Researcher: This site on a TfoX/Sxy family protein from Pseudomonadota poses a mixed chemical problem: a binder must cover hydrophobic side chains, fit a glycine-rich loop and accommodate several arginines.

The target sequence is: MPRDPDAFSPGLVAALRHALDSRSDVEERQMFGCLCFMVDAKICLGVKREELLVRLPPARHDEFAEQPGVRELSPQGGMQGYFFIEPDGYARREQWEFWLGEALAYNPQARASPKRKPRAVRIDSED

The starting minibinder is: GLLDDVEVSEEERDILKDMLEEVLEEVKGKPPSKVRAVAADFANGMRAFGASRPALVVARELYEEAKKRDPFTAFVLKNIMNNLEAVVLEERLQ

Modelled complex:
Amino acid sequence: MPRDPDAFSPGLVAALRHALDSRSDVEERQMFGCLCFMVDAKICLGVKREELLVRLPPARHDEFAEQPGVRELSPQGGMQGYFFIEPDGYARREQWEFWLGEALAYNPQARASPKRKPRAVRIDSED
Amino acid sequence: GLLDDVEVSEEERDILKDMLEEVLEEVKGKPPSKVRAVAADFANGMRAFGASRPALVVARELYEEAKKRDPFTAFVLKNIMNNLEAVVLEERLQ
């Protein structure tokens, strides 16, 4: 059996958990081969191997694509607003704060699927 | 088939639908050459994300809905599907 090549960097996971631990609207989900940090039920940040996933304003795509360590996924615009940042792009404190700050600031405006009310959640045991 | 054993959660479907809607907005009013370029780009992005197979599932579902009512949307989704199928095939051969 091959080892899991998509293992999530423990250091990066720990840094994200620490940065978000004061929030009550964060859930972790493994989706699309990433460990996603959902904020207000929307993808905000994530981890894939050593890369930081960020969801950012599509209108500023070109600005973000110019930053160090950014792996541009969609130069033709097919997947605007999603970036993977290599360690060289987030290793410095000011880089880290920039990416997290931009992702968290965008999150309230980020597109969400129509809200639905899962019936299983409503039937959960009483508190 | 290419999508045997692919399960896509409702949350994943919702996220992928949002991403596909953003692509549809990006190419609205654009010529077919731009549609093809963006569709290929989306498929390559899904490969990098690790979402090529669930994205193909969702794109097919949206295509079936669109082909009855919206020829432009159907055309875009067909291009996306074709590119995702190619990506999924390449992934299987590796």

How do they meet?

Modeller: Every structure and binding effect here is computed, not measured. The binder's first helix runs from target M31 and F32 to target R111. Its second lies along the target loop from S74 to M79, and its third touches target F32.

Researcher: Binder E12, in the first helix, rests against target M31 and F32. True or false: E12→I weakens binding.

Modeller: True, predicted binding is weaker. Isoleucine keeps both neighbours, but binder D18 loses a hydrogen bond to target S113. A purely hydrophobic side chain may not suit position 12.

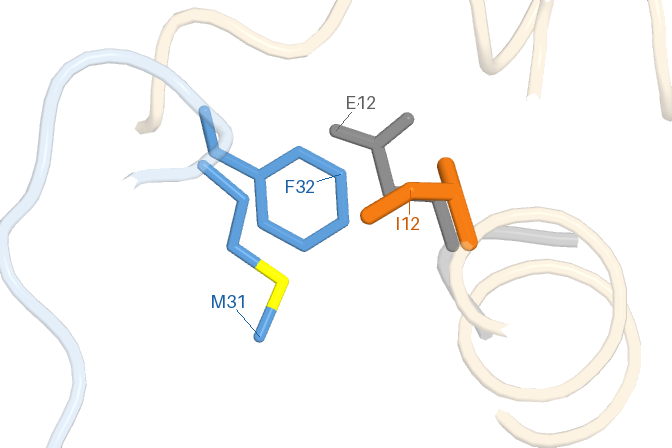
E12→I beside target M31 and F32, with the old side chain gray, the new one orange and target residues blue. These views use one predicted model apiece and draw its polar contacts as dashes; only those that persist from model to model count as bonds in the text.

Researcher: Binder A51, in the third helix, touches target F32. Does the binder attach better after A51→V?

Modeller: No, it is predicted to attach less well. Valine still meets F32, but binder A48 loses its backbone hydrogen bond to target K48. The extra bulk may displace the nearby backbone.

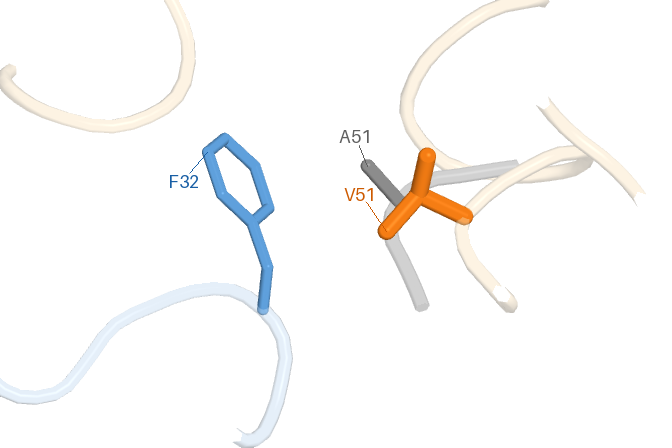
A51→V beside target F32.

Researcher: Binder E11 forms a salt bridge with target R29 and touches M31, while binder E12 meets target M31 and F32. Suppose we introduce E11→Y and E12→Y?

Modeller: Little change is expected. Y11 lies against target R29 and M38, and Y12 adds a hydrogen bond to the target's Q30 backbone. These may offset the lost salt bridge.

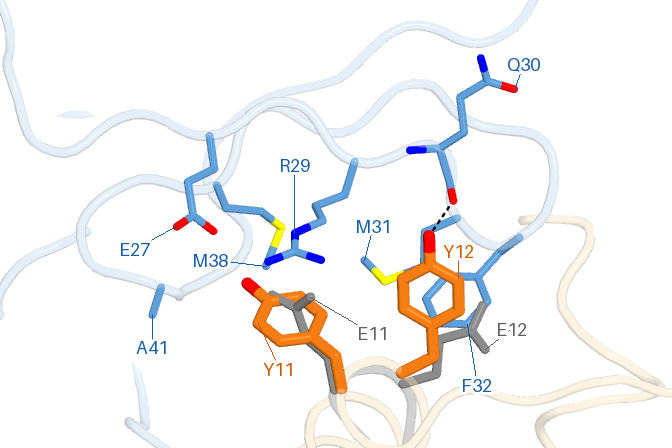
E11→Y and E12→Y near target R29, Q30, M31, F32 and M38.

Researcher: Binder I15 nestles among target M31, F32 and I43. Binder D41, in the second helix, hydrogen-bonds to the target backbone from Q76 to G78. True or false: I15→R with D41→T weakens binding.

Modeller: True, predicted binding is far weaker, and no reliable arrangement emerges. Burying a charge or disturbing the loop could each be responsible.

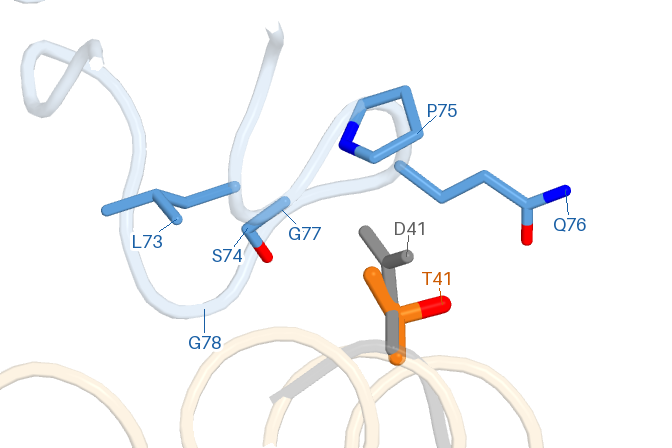
D41→T beside the target loop from L73 to G78.

Researcher: In the binder's first helix, E10 grazes target R116 and E25 pairs with target R111. Do E10→W and E25→Y improve attachment?

Modeller: No, it is modelled about as before. W10 still only brushes R116, and Y25 finds no steady partner, suggesting that neither position contributes much. The starting design remains our reference, the best so far.

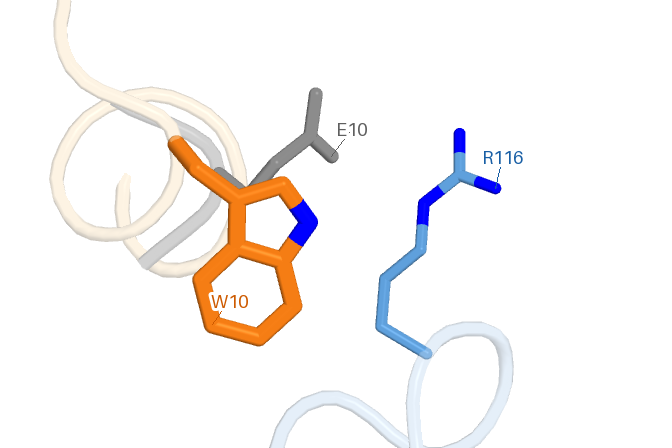
E10→W near target R116.

Researcher: Binder F42, in the second helix, lies against target G78. What would F42→I do?

Modeller: Predicted binding improves, and this variant becomes the reference. Isoleucine reaches target M79 as well as G78, and binder D18 trades contacts with target S113 for a salt bridge to R111. The smaller side chain probably fits the loop better.

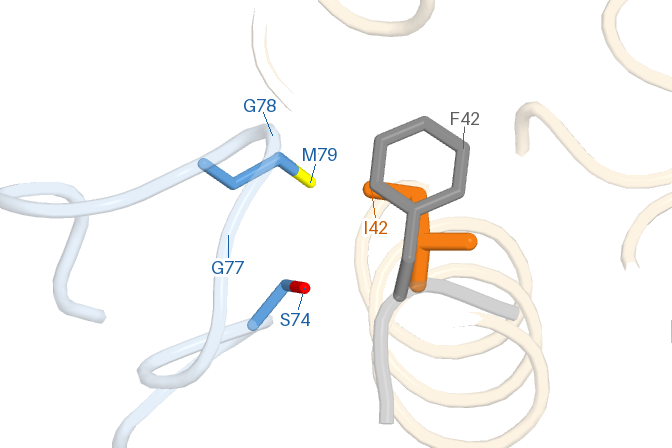
F42→I beside target G78 and M79.

Researcher: Binder A37 skims target Q76, and binder D41 now hydrogen-bonds to target S74 and the Q76 backbone. True or false: A37→E with D41→S weakens binding.

Modeller: False, computed binding barely shifts, so neither is kept. E37 stays peripheral, while S41 hydrogen-bonds to target S74 and the backbone of Q76 and G77. Serine seems able to stand in for aspartate.

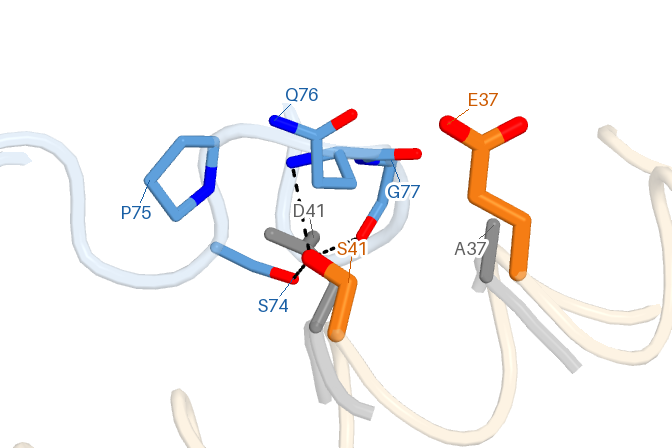
A37→E and D41→S beside target S74, Q76 and G77.

Researcher: Binder D41 holds that loop, and binder F49, in the second helix, sits among target F32, C34, L53, L73 and M79. Is attachment better with D41→L and F49→L?

Modeller: No, it is predicted to be far worse, with no dependable placement. A leucine side chain cannot hydrogen-bond to the loop, which may explain it, but this variant cannot separate the replacements.

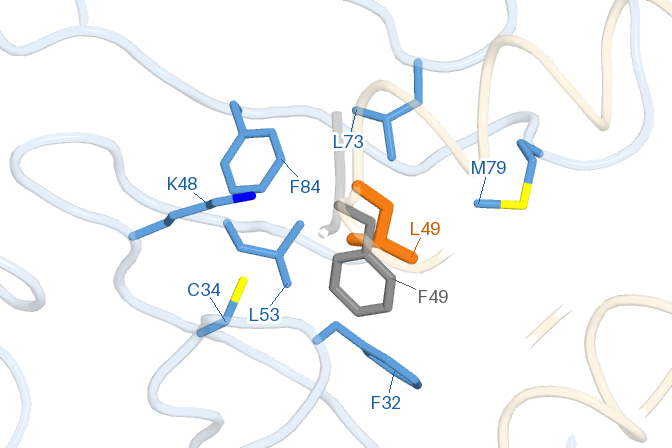
F49→L among target F32, C34, L53, L73 and M79.

Researcher: Suppose D41→T alone replaces the aspartate bonded to target S74 and Q76?

Modeller: Binding is expected to weaken greatly. Threonine touches target P75 and Q76 but makes none of those hydrogen bonds. Since serine can make them, threonine's extra methyl probably keeps its hydroxyl out of position.

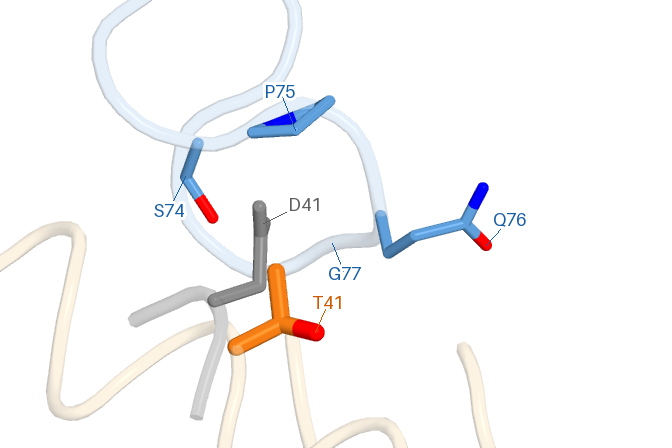
D41→T beside target S74, P75 and Q76.

Researcher: Binder E12 still contacts target M31 and F32. True or false: E12→D weakens binding.

Modeller: True, the prediction is weaker. Aspartate gains a salt bridge to target R29 but leaves M31, and binder I15 loses contact with target F32. Given the isoleucine and tyrosine variants, this position may prefer length together with a polar tip.

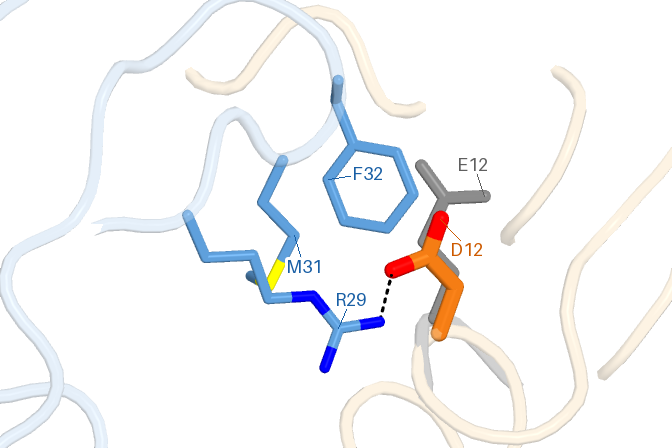
E12→D near target R29, M31 and F32.

Researcher: Take binder D41 on the target loop and binder F49 in the hydrophobic patch again. Do D41→S and F49→L make it attach better?

Modeller: Yes, modelled attachment improves, and both enter the reference. S41 keeps hydrogen bonds to target S74 and Q76. L49 touches target F32 and C34, and its backbone hydrogen-bonds to that of target G33. Leucine may let the helix settle closer, although neither replacement appears alone.

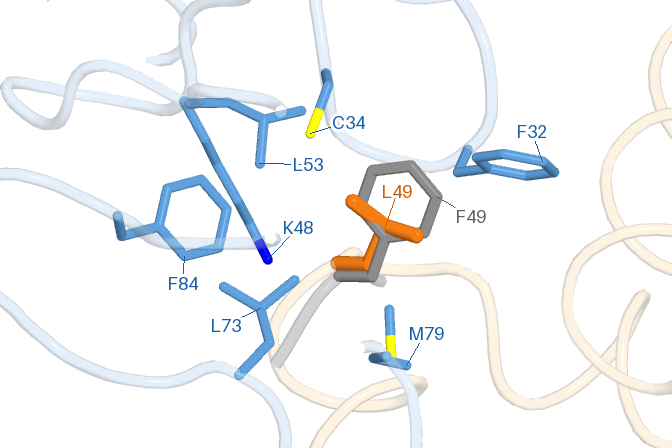
F49→L among target F32, C34, L53 and F84.

Researcher: Binder P54, in the third helix, leans on target F32. What would happen with P54→Q?

Modeller: Predicted binding hardly changes. Glutamine only grazes F32, so the proline contact is probably dispensable.

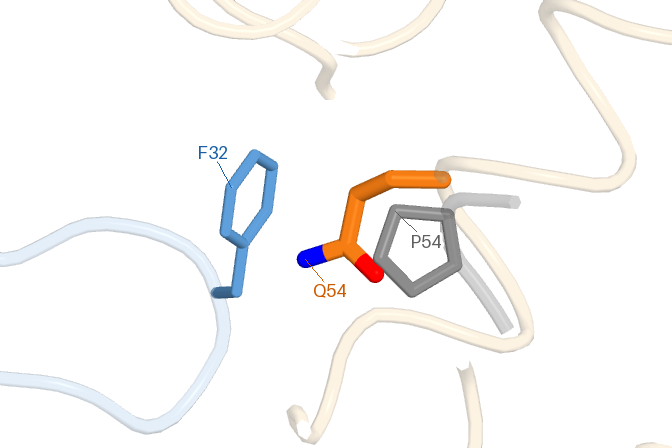
P54→Q beside target F32.

Researcher: Binder E26, in the first helix, touches target G77 and hydrogen-bonds to the G78 backbone. True or false: E26→F weakens binding.

Modeller: False, predicted binding strengthens, and this becomes the reference. The ring covers target G77, G78 and Q80, and binder E12 gains a hydrogen bond to the target's F32 backbone. Glycines leave their backbone exposed, which likely suits a flat aromatic ring.

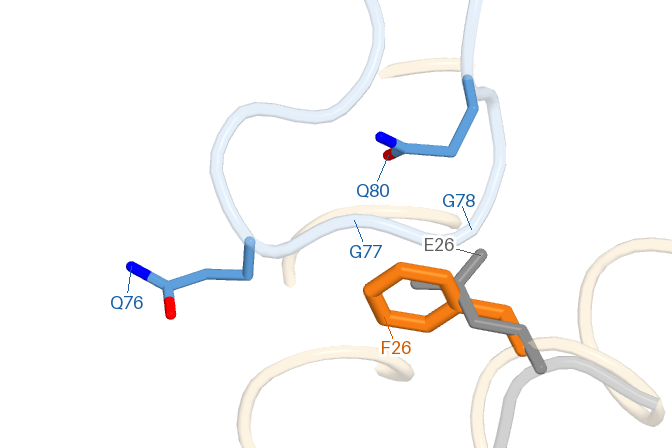
E26→F beside target G77, G78 and Q80.

Researcher: Binder L49 now bonds to target G33 and contacts L53, L73 and F84, while binder A51 touches target F32. Do L49→F and A51→V improve attachment?

Modeller: No, computed attachment is far worse. F49 loses the G33 bond and the L53 contact, while V51 stays on F32. Crowding is plausible, but valine is already unfavorable alone, so phenylalanine's share is uncertain.

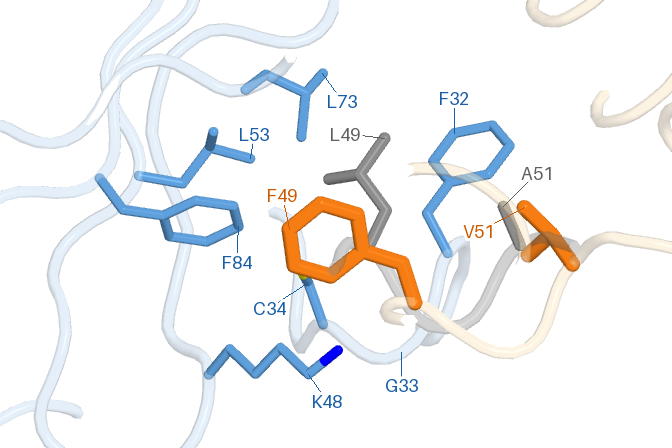
L49→F and A51→V among target F32, G33, L53, L73 and F84.

Researcher: Binder E21, in the first helix, scarcely reaches target R111. Suppose we introduce E21→W?

Modeller: Binding is expected to weaken. Tryptophan does lie against R111, so the contacts do not explain the decline.

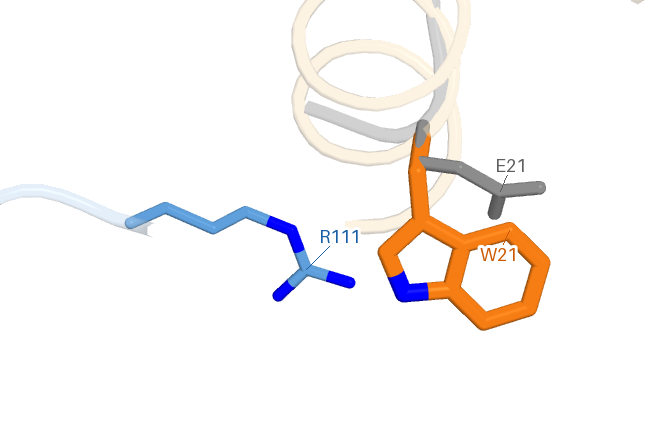
E21→W beside target R111.

Researcher: Binder A48, in the second helix, hydrogen-bonds through its backbone to target K48. True or false: A48→E weakens binding.

Modeller: False, modelled binding stays about level. The backbone bond survives, and glutamate adds a salt bridge to target R71, perhaps worth little more than the interactions with water it replaces.

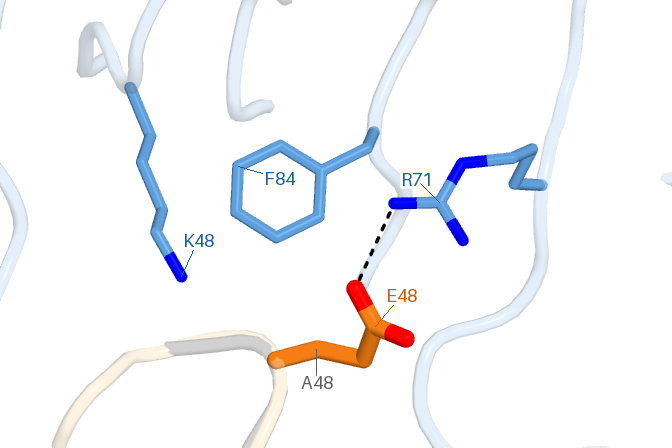
A48→E near target K48 and R71.

Researcher: Binder E10 brushes target R116, and binder D18, also in the first helix, pairs with target R111 and touches S113. Is attachment better with E10→Y and D18→E?

Modeller: No, the prediction is much the same. Y10 has no lasting contact. E18 keeps the salt bridge and spreads along target A112 to P114, apparently adding little.

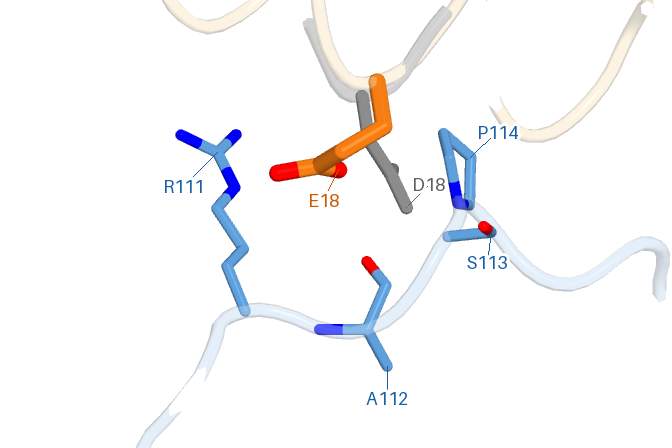
D18→E beside target R111, A112, S113 and P114.

Researcher: Binder L49 sits against target L53, L73 and F84. What would L49→E do?

Modeller: Predicted binding falls sharply, and the binder has no trustworthy placement. The likely cause is the cost of burying a carboxylate among hydrophobic side chains.

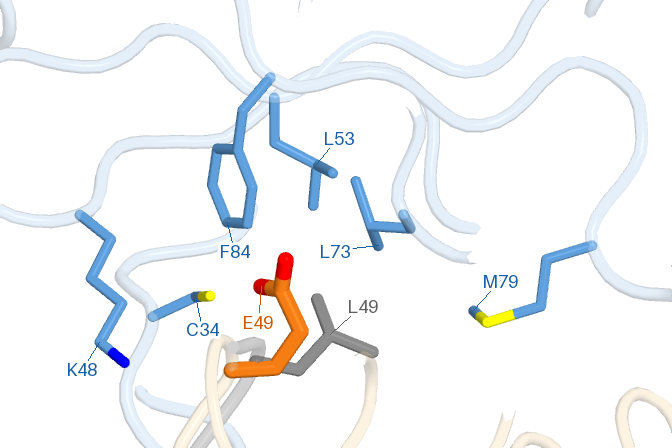
L49→E laid onto the reference's pose, among target L53, L73 and F84.

Researcher: Binder E22, in the first helix, forms a salt bridge with target R55. True or false: E22→I weakens binding.

Modeller: True, computed binding is weaker. Isoleucine touches target R111 but cannot pair with R55. A new bridge from binder E21 to target R111 apparently fails to compensate.

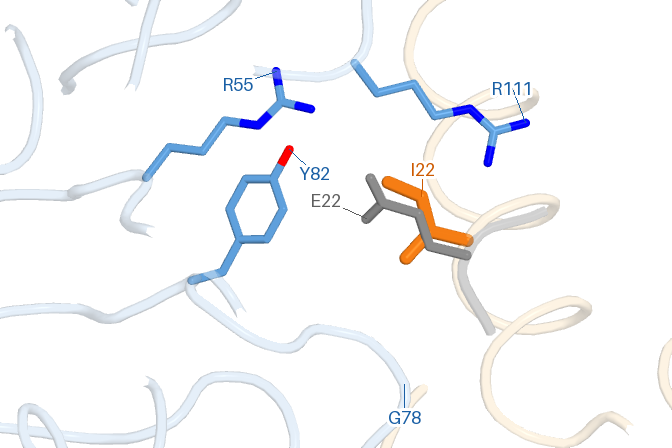
E22→I near target R55 and R111.

Researcher: Which design is best overall?

Modeller: The one carrying E26→F, D41→S, F42→I and F49→L. It is predicted to bind far better than the start, with a confidently modelled interface.

Its sequence is: GLLDDVEVSEEERDILKDMLEEVLEFVKGKPPSKVRAVAASIANGMRALGASRPALVVARELYEEAKKRDPFTAFVLKNIMNNLEAVVLEERLQ

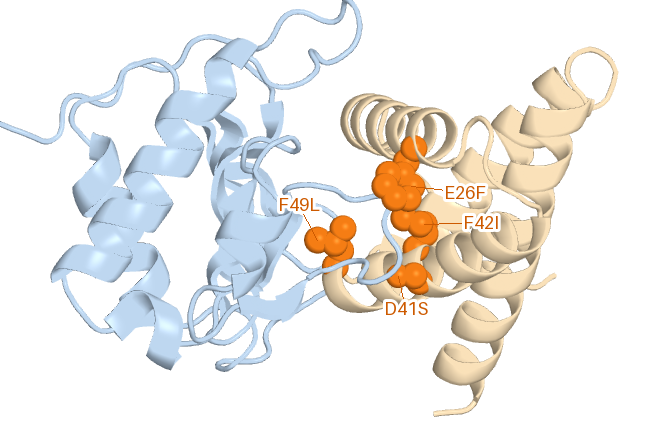
The final complex, with the target pale blue, the binder pale orange and side chains that differ from the start as orange spheres.

Researcher: What does this target want from a binder?

Modeller: The predictions favor a close fit to its loop and hydrophobic patch. At the loop, that means an aromatic ring at binder position 26, isoleucine at 42, and a small hydrogen-bonding residue, serine or aspartate, at 41. At the patch, they favor leucine at binder position 49 and alanine at 51. Binder I15 also sits among hydrophobic residues, though its contribution is not isolated. Around these, they favor a long, polar-tipped side chain at 12 and glutamate at 22, facing target R55.

They argue against threonine at 41, a buried acid at 49, extra bulk at 51 and tryptophan at 21. Added contacts or salt bridges do not by themselves improve predicted binding, so the priority is a side chain whose shape and chemistry suit the surface it meets.